# A nanobody against the molybdopterin synthase sulfur carrier subunit

## The starting design

The target is the sulfur carrier subunit of a bacterial molybdopterin synthase, and the binder is a nanobody (VHH). Every structure and every effect on binding described here comes from a computer model's assessment of the interface, not from experiment.

Target sequence: MNHEPISEDIQITVKLFAIFQEILATDEMQITLASGTSVSQIFDRLVSQHPHLEKWRSLTRYAVNLNFAEPQTILKNGDEVALIPPVSGG

Starting nanobody: QVQLQESGGGLVQPGGSLRLSCAASGSDFRILVTGWYRQVPGKERELVATITSSGETDFADSARGRFTISRGNAKNTVYLQMNNLKPEDTAVYYCWSLYVLGGMSETWGQGTQVTVSS

Here is the predicted structure of the unmutated complex.
Amino acid sequence: MNHEPISEDIQITVKLFAIFQEILATDEMQITLASGTSVSQIFDRLVSQHPHLEKWRSLTRYAVNLNFAEPQTILKNGDEVALIPPVSGG
Amino acid sequence: QVQLQESGGGLVQPGGSLRLSCAASGSDFRILVTGWYRQVPGKERELVATITSSGETDFADSARGRFTISRGNAKNTVYLQMNNLKPEDTAVYYCWSLYVLGGMSETWGQGTQVTVSS
């Protein structure tokens, strides 16, 4: 009866720079996310592996496919995301 | 490859001002963000101010109200105007940029020293 395949995962490339590259020890990673995921929700995945990143979440800006994106921007399969390093808090 | 060249650093008295410049060079590139980092020996590098290709700016709390960041008439030049300088602003200032050349990449300048002496 209910055997509809759910192929709603998307593959996202995340580019890392500056402080994020240092903390995560890589300049790029592949992330599998559910369809309908916003770009800012990438931080949920990162924090799950690196809890100390939580303090940067609200300070981070994003680019999707070479253009700035609002945090609520919905990702599509194959999107390339850059995490823009936060401005140092006072 | 995109290269950044900083200039404008120097020695200044407390309360004084300096204007830093960051010029980007290369071929077939597009800047997304240019920012200024600073680093005091023995401490982590901190991002002080950014300006996007659309002109949006952001500042660290320590810089807000004292620093401004702007684009020059030369399209790939960015300025950091630093006013009311304090001894704690003493650092090496690095230009940093996120740019597109085929893919997305970052680049750093070599740094320019700012010294605010009491």
């Amino acid at each position: 009866m209910n055997h509809e395949p759910i192929s709603e995962d998307i593959q996202i490339t995340v580019k890392l720079f500056a402080i994020f590259q240092e903390i995560l020890a890589t300049d790029e990673m592949q992330i599998t996310l559910a369809s309908g995921t916003s770009v800012s929700q990438i931080f949920d995945r990162l924090v799950s592996q690196h809890p100390h990143l939580e303090k940067w979440r609200s300070l981070t800006r994003y680019a999707v496919n070479l253009n700035f994106a609002e945090p609520q921007t919905i990702l599509k399969n194959g999107d390339e995301v850059a995490l823009i390093p936060p401005v140092s808090g006072g | 490859q995109v290269q950044l060249q900083e200039s404008g650093g120097g020695l200044v008295q407390p309360g004084g001002s300096l204007r830093l410049s960051c010029a980007a060079s290369g071929s077939d590139f597009r800047i997304l963000v240019t920012g200024w980092y600073r680093q005091v020996p023995g401490k982590e590098r901190e991002l002080v101010a950014t300006i996007t290709s659309s002109g949006e700016t952001d500042f660290a709390d320590s810089a807000r109200g004292r620093f401004t960041i702007s684009r020059g008439n030369a399209k790939n030049t960015v300025y950091l105007q630093m006013n009311n300088l304090k001894p704690e602003d003493t650092a090496v200032y690095y230009c940093w940029s996120l740019y597109v050349l085929g893919g997305m990449s970052e680049t750093w300048g070599q740094g320019t020293q700012v010294t605010v002496s009491s």

Residues are numbered sequentially along each chain, without an antibody numbering scheme.

The nanobody's CDR3 lies across the target's Phe17, Leu66 and Pro85, with Met104 also reaching target Ala63 and Ala82. CDR1 meets the target loop carrying Leu66 and Phe68. CDR2 touches target Phe68 and Val87, and its Glu56 forms a salt bridge with target Arg61. From the framework, Tyr37 and Trp108 rest on target Ala18, and Leu47 on target Val87.

Each mutant makes one change to the nanobody and is compared with the template, meaning the best design up to that point.

## CDR3 and CDR1 along Phe17, Leu66 and Pro85

Trp96Glu replaces a CDR3 side chain that rests on target Pro85. Predicted binding is weaker, and the model cannot place the mutant reliably. Aromatic rings stack well against proline, and a carboxylate is probably a poor substitute on this nonpolar surface.

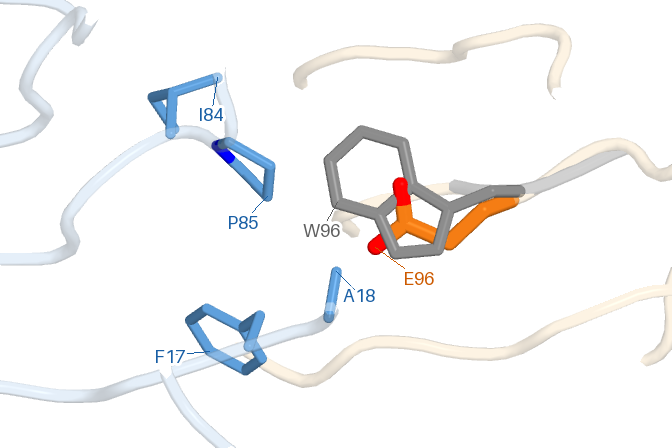
Trp96Glu overlaid on the template's pose near target Phe17, Ala18, Ile84 and Pro85, with the old side chain gray, the new one orange and target residues blue. Here and below, any dashes link polar atoms that lie close in one sampled model; the text counts only contacts that most of the models share.

Gly103Trp adds a large ring at a CDR3 position that only grazes target Leu66. The modelled interaction gets weaker, and the docking becomes uncertain. The loop may need glycine's flexibility, or may simply lack room for tryptophan.

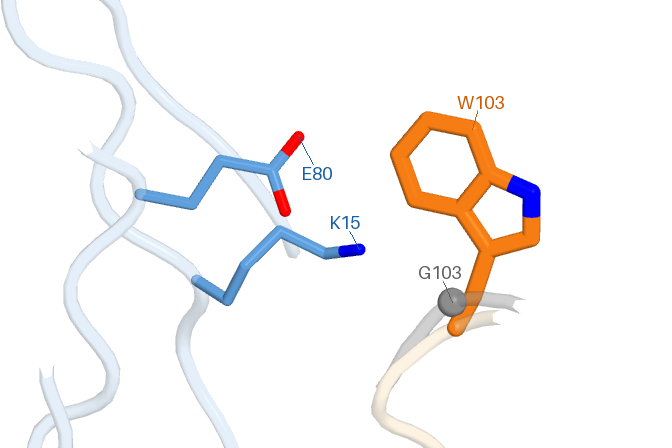
Gly103Trp with target Lys15 and Glu80.

In CDR1, Leu32Ala shortens a side chain in light contact with target Leu66 and Phe68. The change is computed to be unfavorable, with no dependable binding mode. Even this marginal nonpolar contact may be useful, or leucine may help to shape the loop.

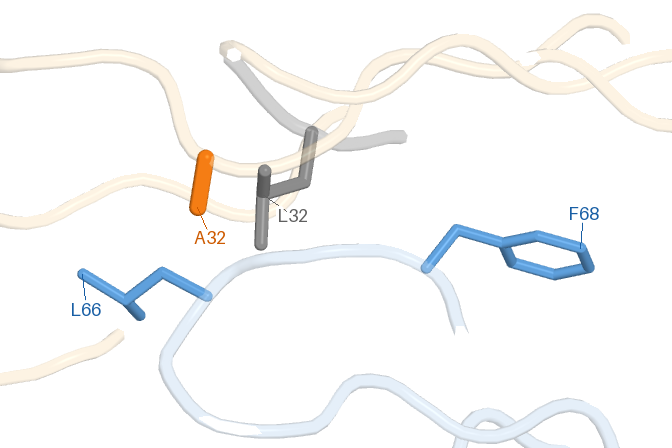
Leu32Ala with target Leu66 and Phe68.

Ser105His alters a CDR3 residue that brushes target Phe17. Predicted binding is stronger, and this mutant becomes the template. Histidine touches Phe17 just as lightly as serine does, so the contacts do not explain the gain.

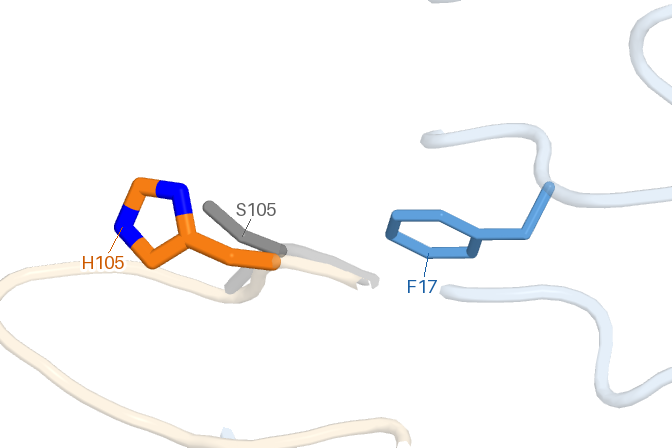
Ser105His with target Phe17.

Met104Arg puts a charge on a side chain that sits against target Leu66, Glu80 and Ala82. The modelled interaction gets much weaker, and no convincing arrangement emerges. Although Glu80 might seem a partner for arginine, the site is largely nonpolar and probably suits methionine's flexible, uncharged chain better.

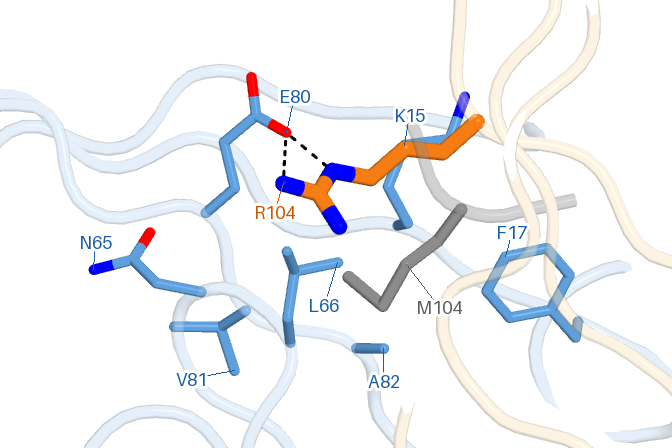
Met104Arg with target Lys15, Phe17, Asn65, Leu66, Glu80, Val81 and Ala82.

Glu106Asn shortens and neutralizes a CDR3 residue lying against target Phe17. This is computed to be strongly unfavorable, and the nanobody's position is left in doubt. In the starting design Glu106 also hydrogen-bonds to the backbone of target Ala18, so its reach and its carboxylate may both matter.

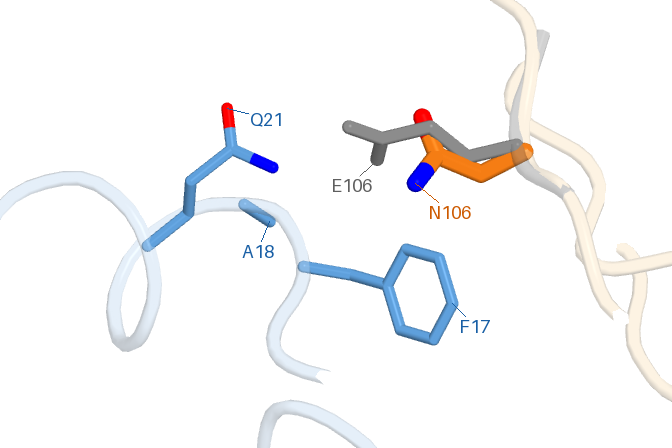
Glu106Asn overlaid on the template's pose near target Phe17, Ala18 and Gln21.

## The target loops at Asn67, Phe68 and Phe17

Arg30Phe changes a CDR1 residue that hydrogen-bonds to target Asn67 and to the backbone of target Leu66. Predicted binding is weaker. Phenylalanine finds no lasting contact with the target, although the nanobody's Val33 now touches target Ile84. The likely cost is the lost hydrogen bonds, which a phenyl ring cannot make.

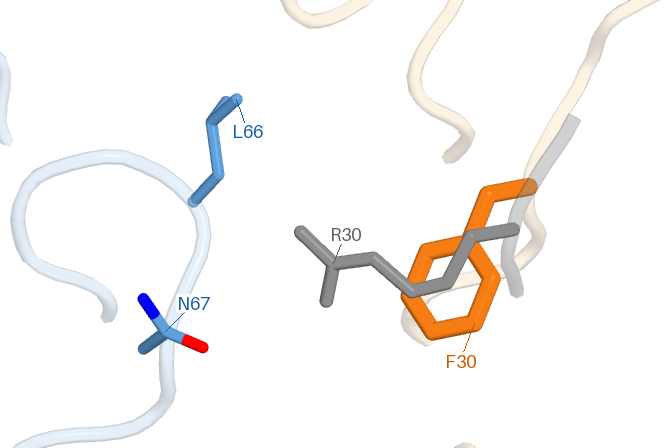
Arg30Phe with target Leu66 and Asn67.

Val33Asp introduces an acid where CDR1 leans on target Phe68. The modelled interaction gets far weaker, and the complex cannot be modelled with confidence. Shielding a carboxylate from water beside a nonpolar ring is probably too costly.

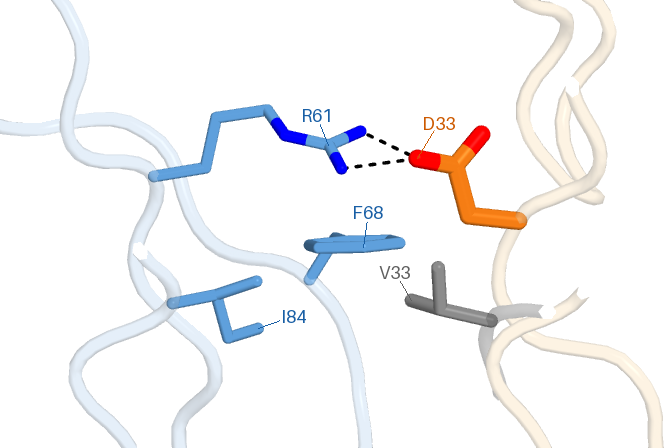
Val33Asp with target Arg61, Phe68 and Ile84.

Glu106Pro again replaces the glutamate beside target Phe17. Predicted binding is much weaker, with no reliable placement. Proline constrains the backbone, but asparagine fares similarly, so the simpler inference is that both lack glutamate's long, charged side chain.

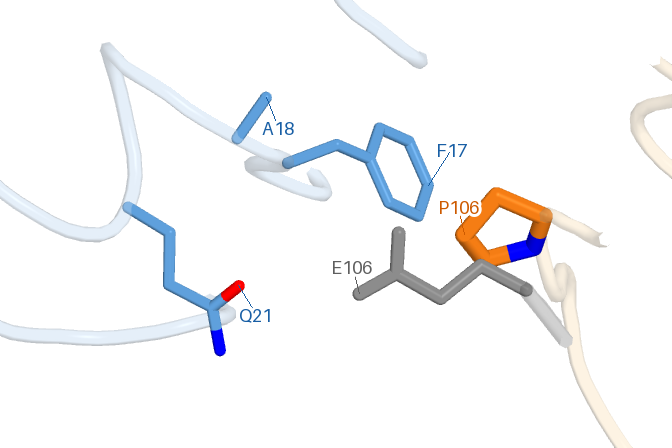
Glu106Pro with target Phe17, Ala18 and Gln21.

## CDR2 beside Arg61 and Val87

Thr50Gln lengthens a CDR2 residue that, in the current template, hydrogen-bonds to target Arg61. The change is computed to be favorable and joins His105 in the template. Gln50 lies against target Val87, while the nanobody's Thr52 and Glu56 close onto Arg61 and its Asp58 forms a salt bridge with it. The nanobody's Leu47 loses contact with target Pro85. The gain may come from this wider rearrangement as much as from glutamine itself.

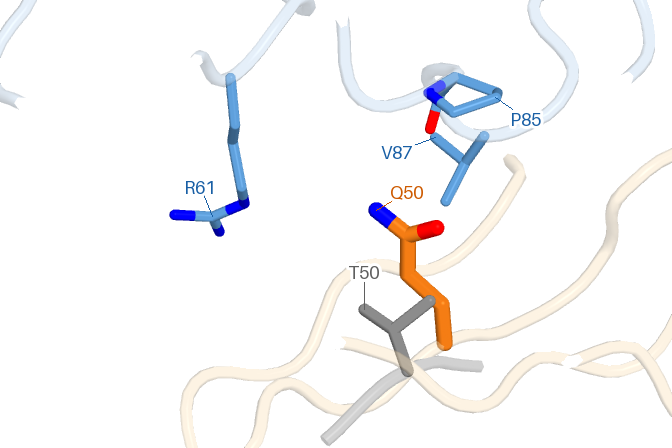
Thr50Gln with target Arg61, Pro85 and Val87.

## The patch around Phe68, Ile84 and Pro85

Leu32Phe enlarges a CDR1 side chain that now rests on target Phe68. The modelled interaction gets stronger, and Phe32 is carried forward. The ring spreads over target Ala63, Leu66, Asn67, Phe68 and Ile84. This broader, mostly nonpolar contact seems to outweigh the loss of the Arg61 contacts that CDR2 gained with Gln50.

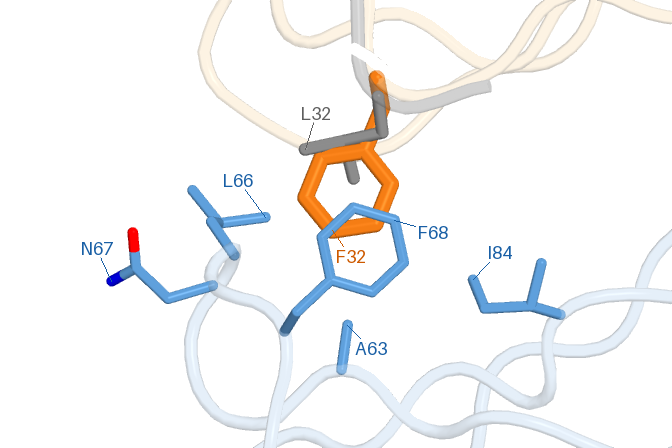
Leu32Phe with target Ala63, Leu66, Asn67, Phe68 and Ile84.

Phe32Val swaps that ring, with its reach from target Ala63 to Ile84, for a small branched side chain. Predicted binding is essentially unchanged, and the template keeps Phe32. Valine touches only Phe68, but the nanobody's Arg30 gains a hydrogen bond to target Asn67, and its Thr52 and Glu56 return to target Arg61. These contacts may compensate, which suggests that size alone does not govern position 32.

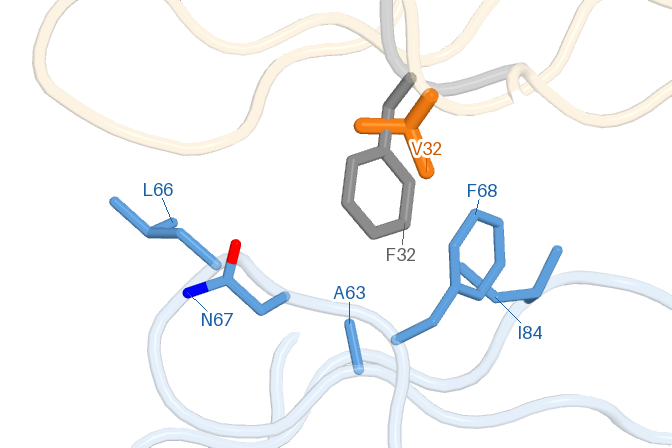
Phe32Val with target Ala63, Leu66, Asn67, Phe68 and Ile84.

Trp96Phe puts a smaller ring where tryptophan spans target Ala18 and Pro85. It is computed to be highly unfavorable. Phenylalanine keeps Pro85 but no longer reaches Ala18, and a salt bridge gained between the nanobody's Asp58 and target Arg61 does not make up the difference. Given the glutamate result too, the site appears to need tryptophan's full nonpolar surface.

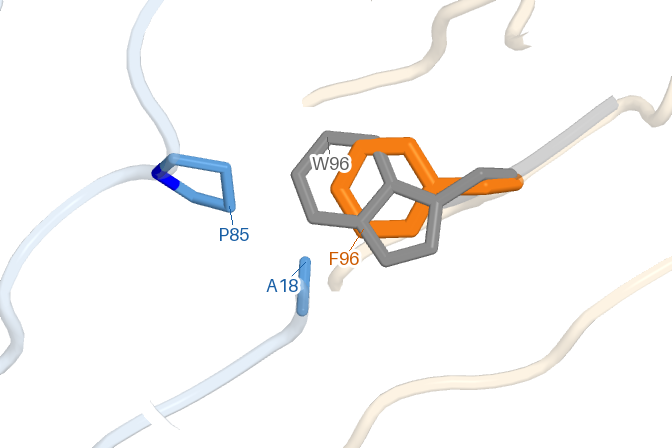
Trp96Phe with target Ala18 and Pro85.

Val33Leu extends a side chain that at this stage just skims target Ile84. Predicted binding is stronger, so Leu33 enters the template. Leucine settles against Ile84, while in CDR3 Met104 gains a backbone hydrogen bond to target Lys15 and Glu106 a hydrogen bond to target Gln21. The extra carbon plausibly fills a gap and seats the whole nanobody better.

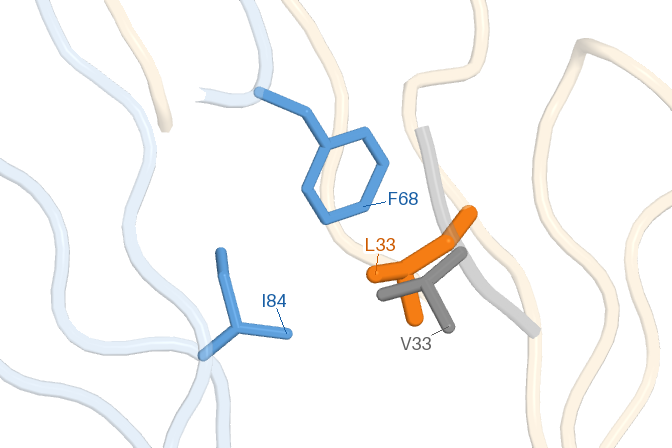
Val33Leu with target Phe68 and Ile84.

Phe32Leu restores the original residue in place of the ring touching target Ala63, Asn67, Phe68 and Ile84. The modelled interaction gets much weaker, and the binding mode becomes unclear. This agrees with the earlier preference for phenylalanine over leucine, but the contacts do not show why the smaller valine is tolerated. Valine was tested beside Val33 rather than Leu33, so the two positions may be coupled.

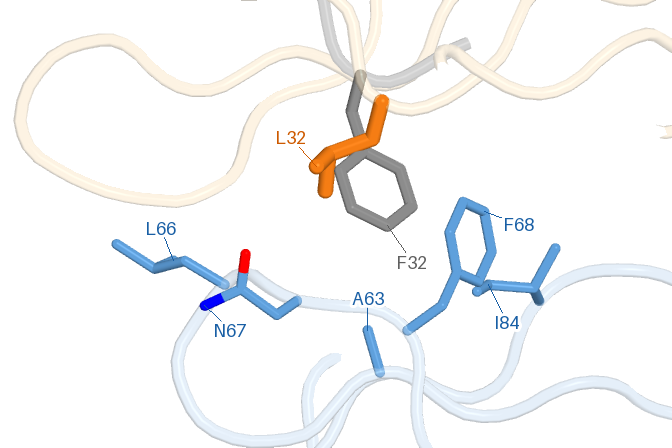
Phe32Leu with target Ala63, Leu66, Asn67, Phe68 and Ile84.

Leu33Phe enlarges the residue seated on target Ile84. Predicted binding is far weaker. The ring lies on target Phe68 instead, and the nanobody shifts. Its Phe32 trades target Ile84 for Leu66, its Tyr37 takes over from Leu47 on target Val87, and its Leu98 reaches Ile84. The salt bridge from framework Arg45 to target Glu22 breaks. Phenylalanine is probably too bulky for the space that leucine fills.

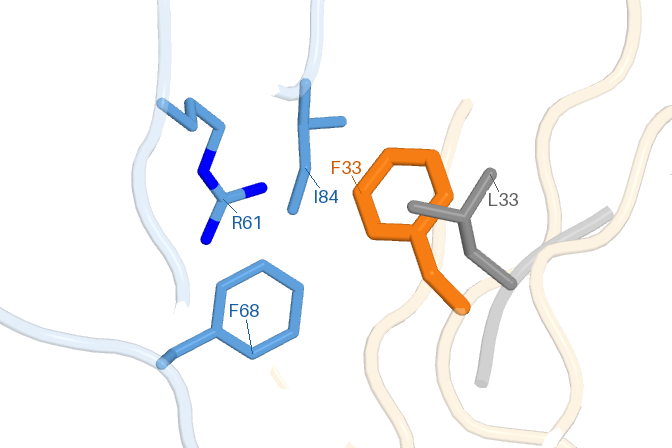
Leu33Phe with target Arg61, Phe68 and Ile84.

## CDR3 and CDR2 against Phe17 and Phe68

Leu98Met exchanges one nonpolar CDR3 side chain for another against target Phe17. The change is computed to be about neutral, and Leu98 stays. Methionine keeps Phe17 and also reaches target Ile84, so the site seems to accept either shape without rewarding the added contact.

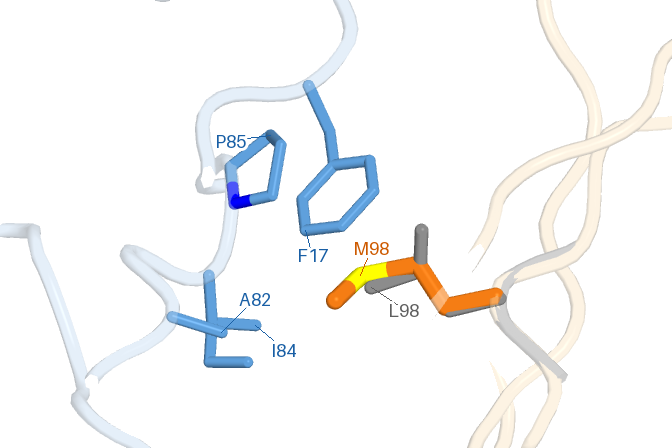
Leu98Met with target Phe17, Ala82, Ile84 and Pro85.

Thr52Trp replaces a small CDR2 residue resting on target Phe68. The modelled interaction gets far weaker. Tryptophan touches target Arg61, Phe68 and Ile84, and the nanobody's Asp58 pairs with Arg61. However, the framework loses both Arg45's salt bridge to target Glu22 and Leu47's backbone hydrogen bonds to target Ser88. The large ring may lever the framework away from the target.

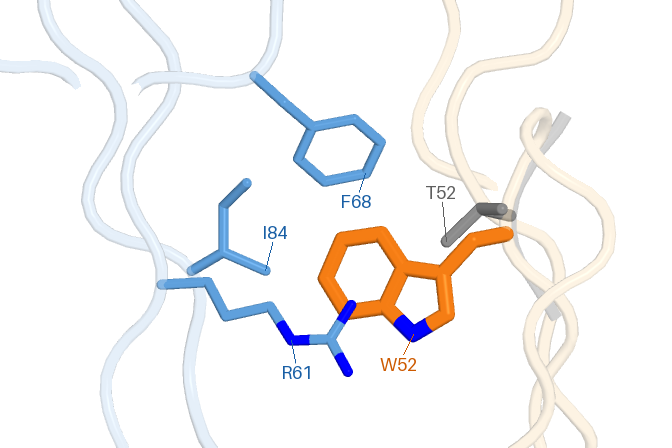
Thr52Trp with target Arg61, Phe68 and Ile84.

Met104Tyr alters the residue that lies on target Phe17, Leu66 and Ala82 and makes a backbone hydrogen bond to target Lys15. Predicted binding is much weaker. Tyrosine touches the same residues but lacks the hydrogen bond. The nanobody's Phe32 gains target Leu66, while its Trp96 leaves target Ala18 and its Arg45 parts from target Glu22. Like arginine, tyrosine is larger and more polar than methionine and probably fits this site poorly.

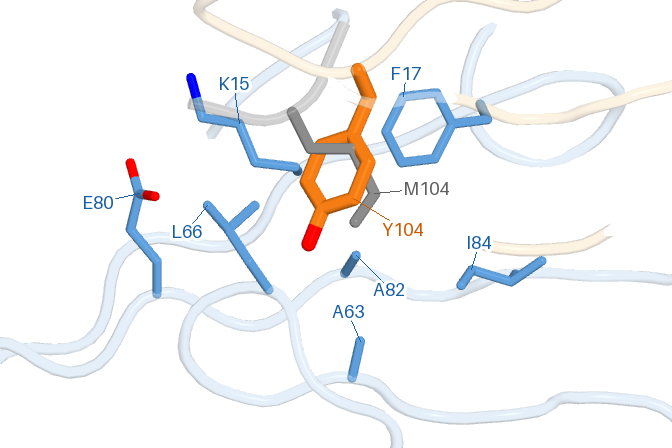
Met104Tyr with target Lys15, Phe17, Ala63, Leu66, Glu80, Ala82 and Ile84.

## The resulting complex

The best design overall carries Leu32Phe, Val33Leu, Thr50Gln and Ser105His. Its predicted binding is far stronger than that of the starting design, and its interface is modelled with confidence.

Final nanobody: QVQLQESGGGLVQPGGSLRLSCAASGSDFRIFLTGWYRQVPGKERELVAQITSSGETDFADSARGRFTISRGNAKNTVYLQMNNLKPEDTAVYYCWSLYVLGGMHETWGQGTQVTVSS

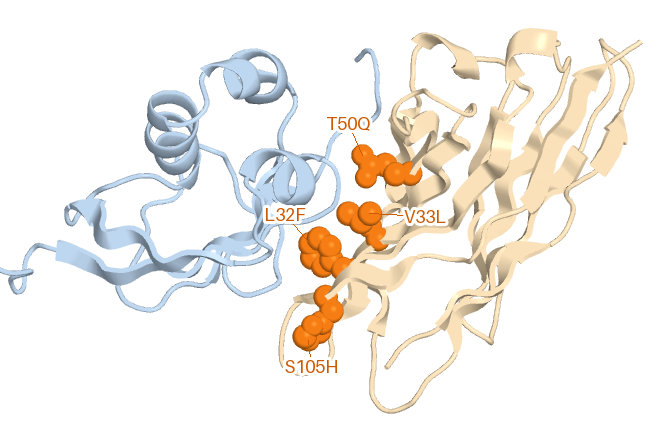
The whole final complex, with the target pale blue, the nanobody pale orange and the side chains that differ from the start shown as orange spheres.

## What this target wants from a binder

The predictions favor closely fitted nonpolar side chains over two neighboring patches. On the target's Phe17, Ala18 and Pro85 side, the nanobody does best with tryptophan at 96, leucine or methionine at 98, and methionine at 104, which extends to target Leu66 and Ala82. On the Phe68 and Ile84 side, phenylalanine at 32 with leucine at 33 is the best pairing found, alongside a small residue such as threonine at 52.

Around these patches, the predictions favor glutamate at 106 for its hydrogen bonds to target Ala18 and Gln21, arginine at 30 near target Leu66 and Asn67, and glutamine at 50 against target Val87. Histidine at 105 is preferred to serine for unclear reasons. The framework contacts from Arg45 to target Glu22 and from Leu47 to target Val87 and Ser88 look worth preserving, since they slip in some of the mutants with the weakest predicted binding, although neither position was changed directly.

The predictions argue against charges at 33, 96 and 104, a smaller ring at 96, asparagine or proline at 106, and bulky aromatics at 33, 52, 103 and 104. A side chain that touches more of the target is no improvement if it unseats the rest of the interface.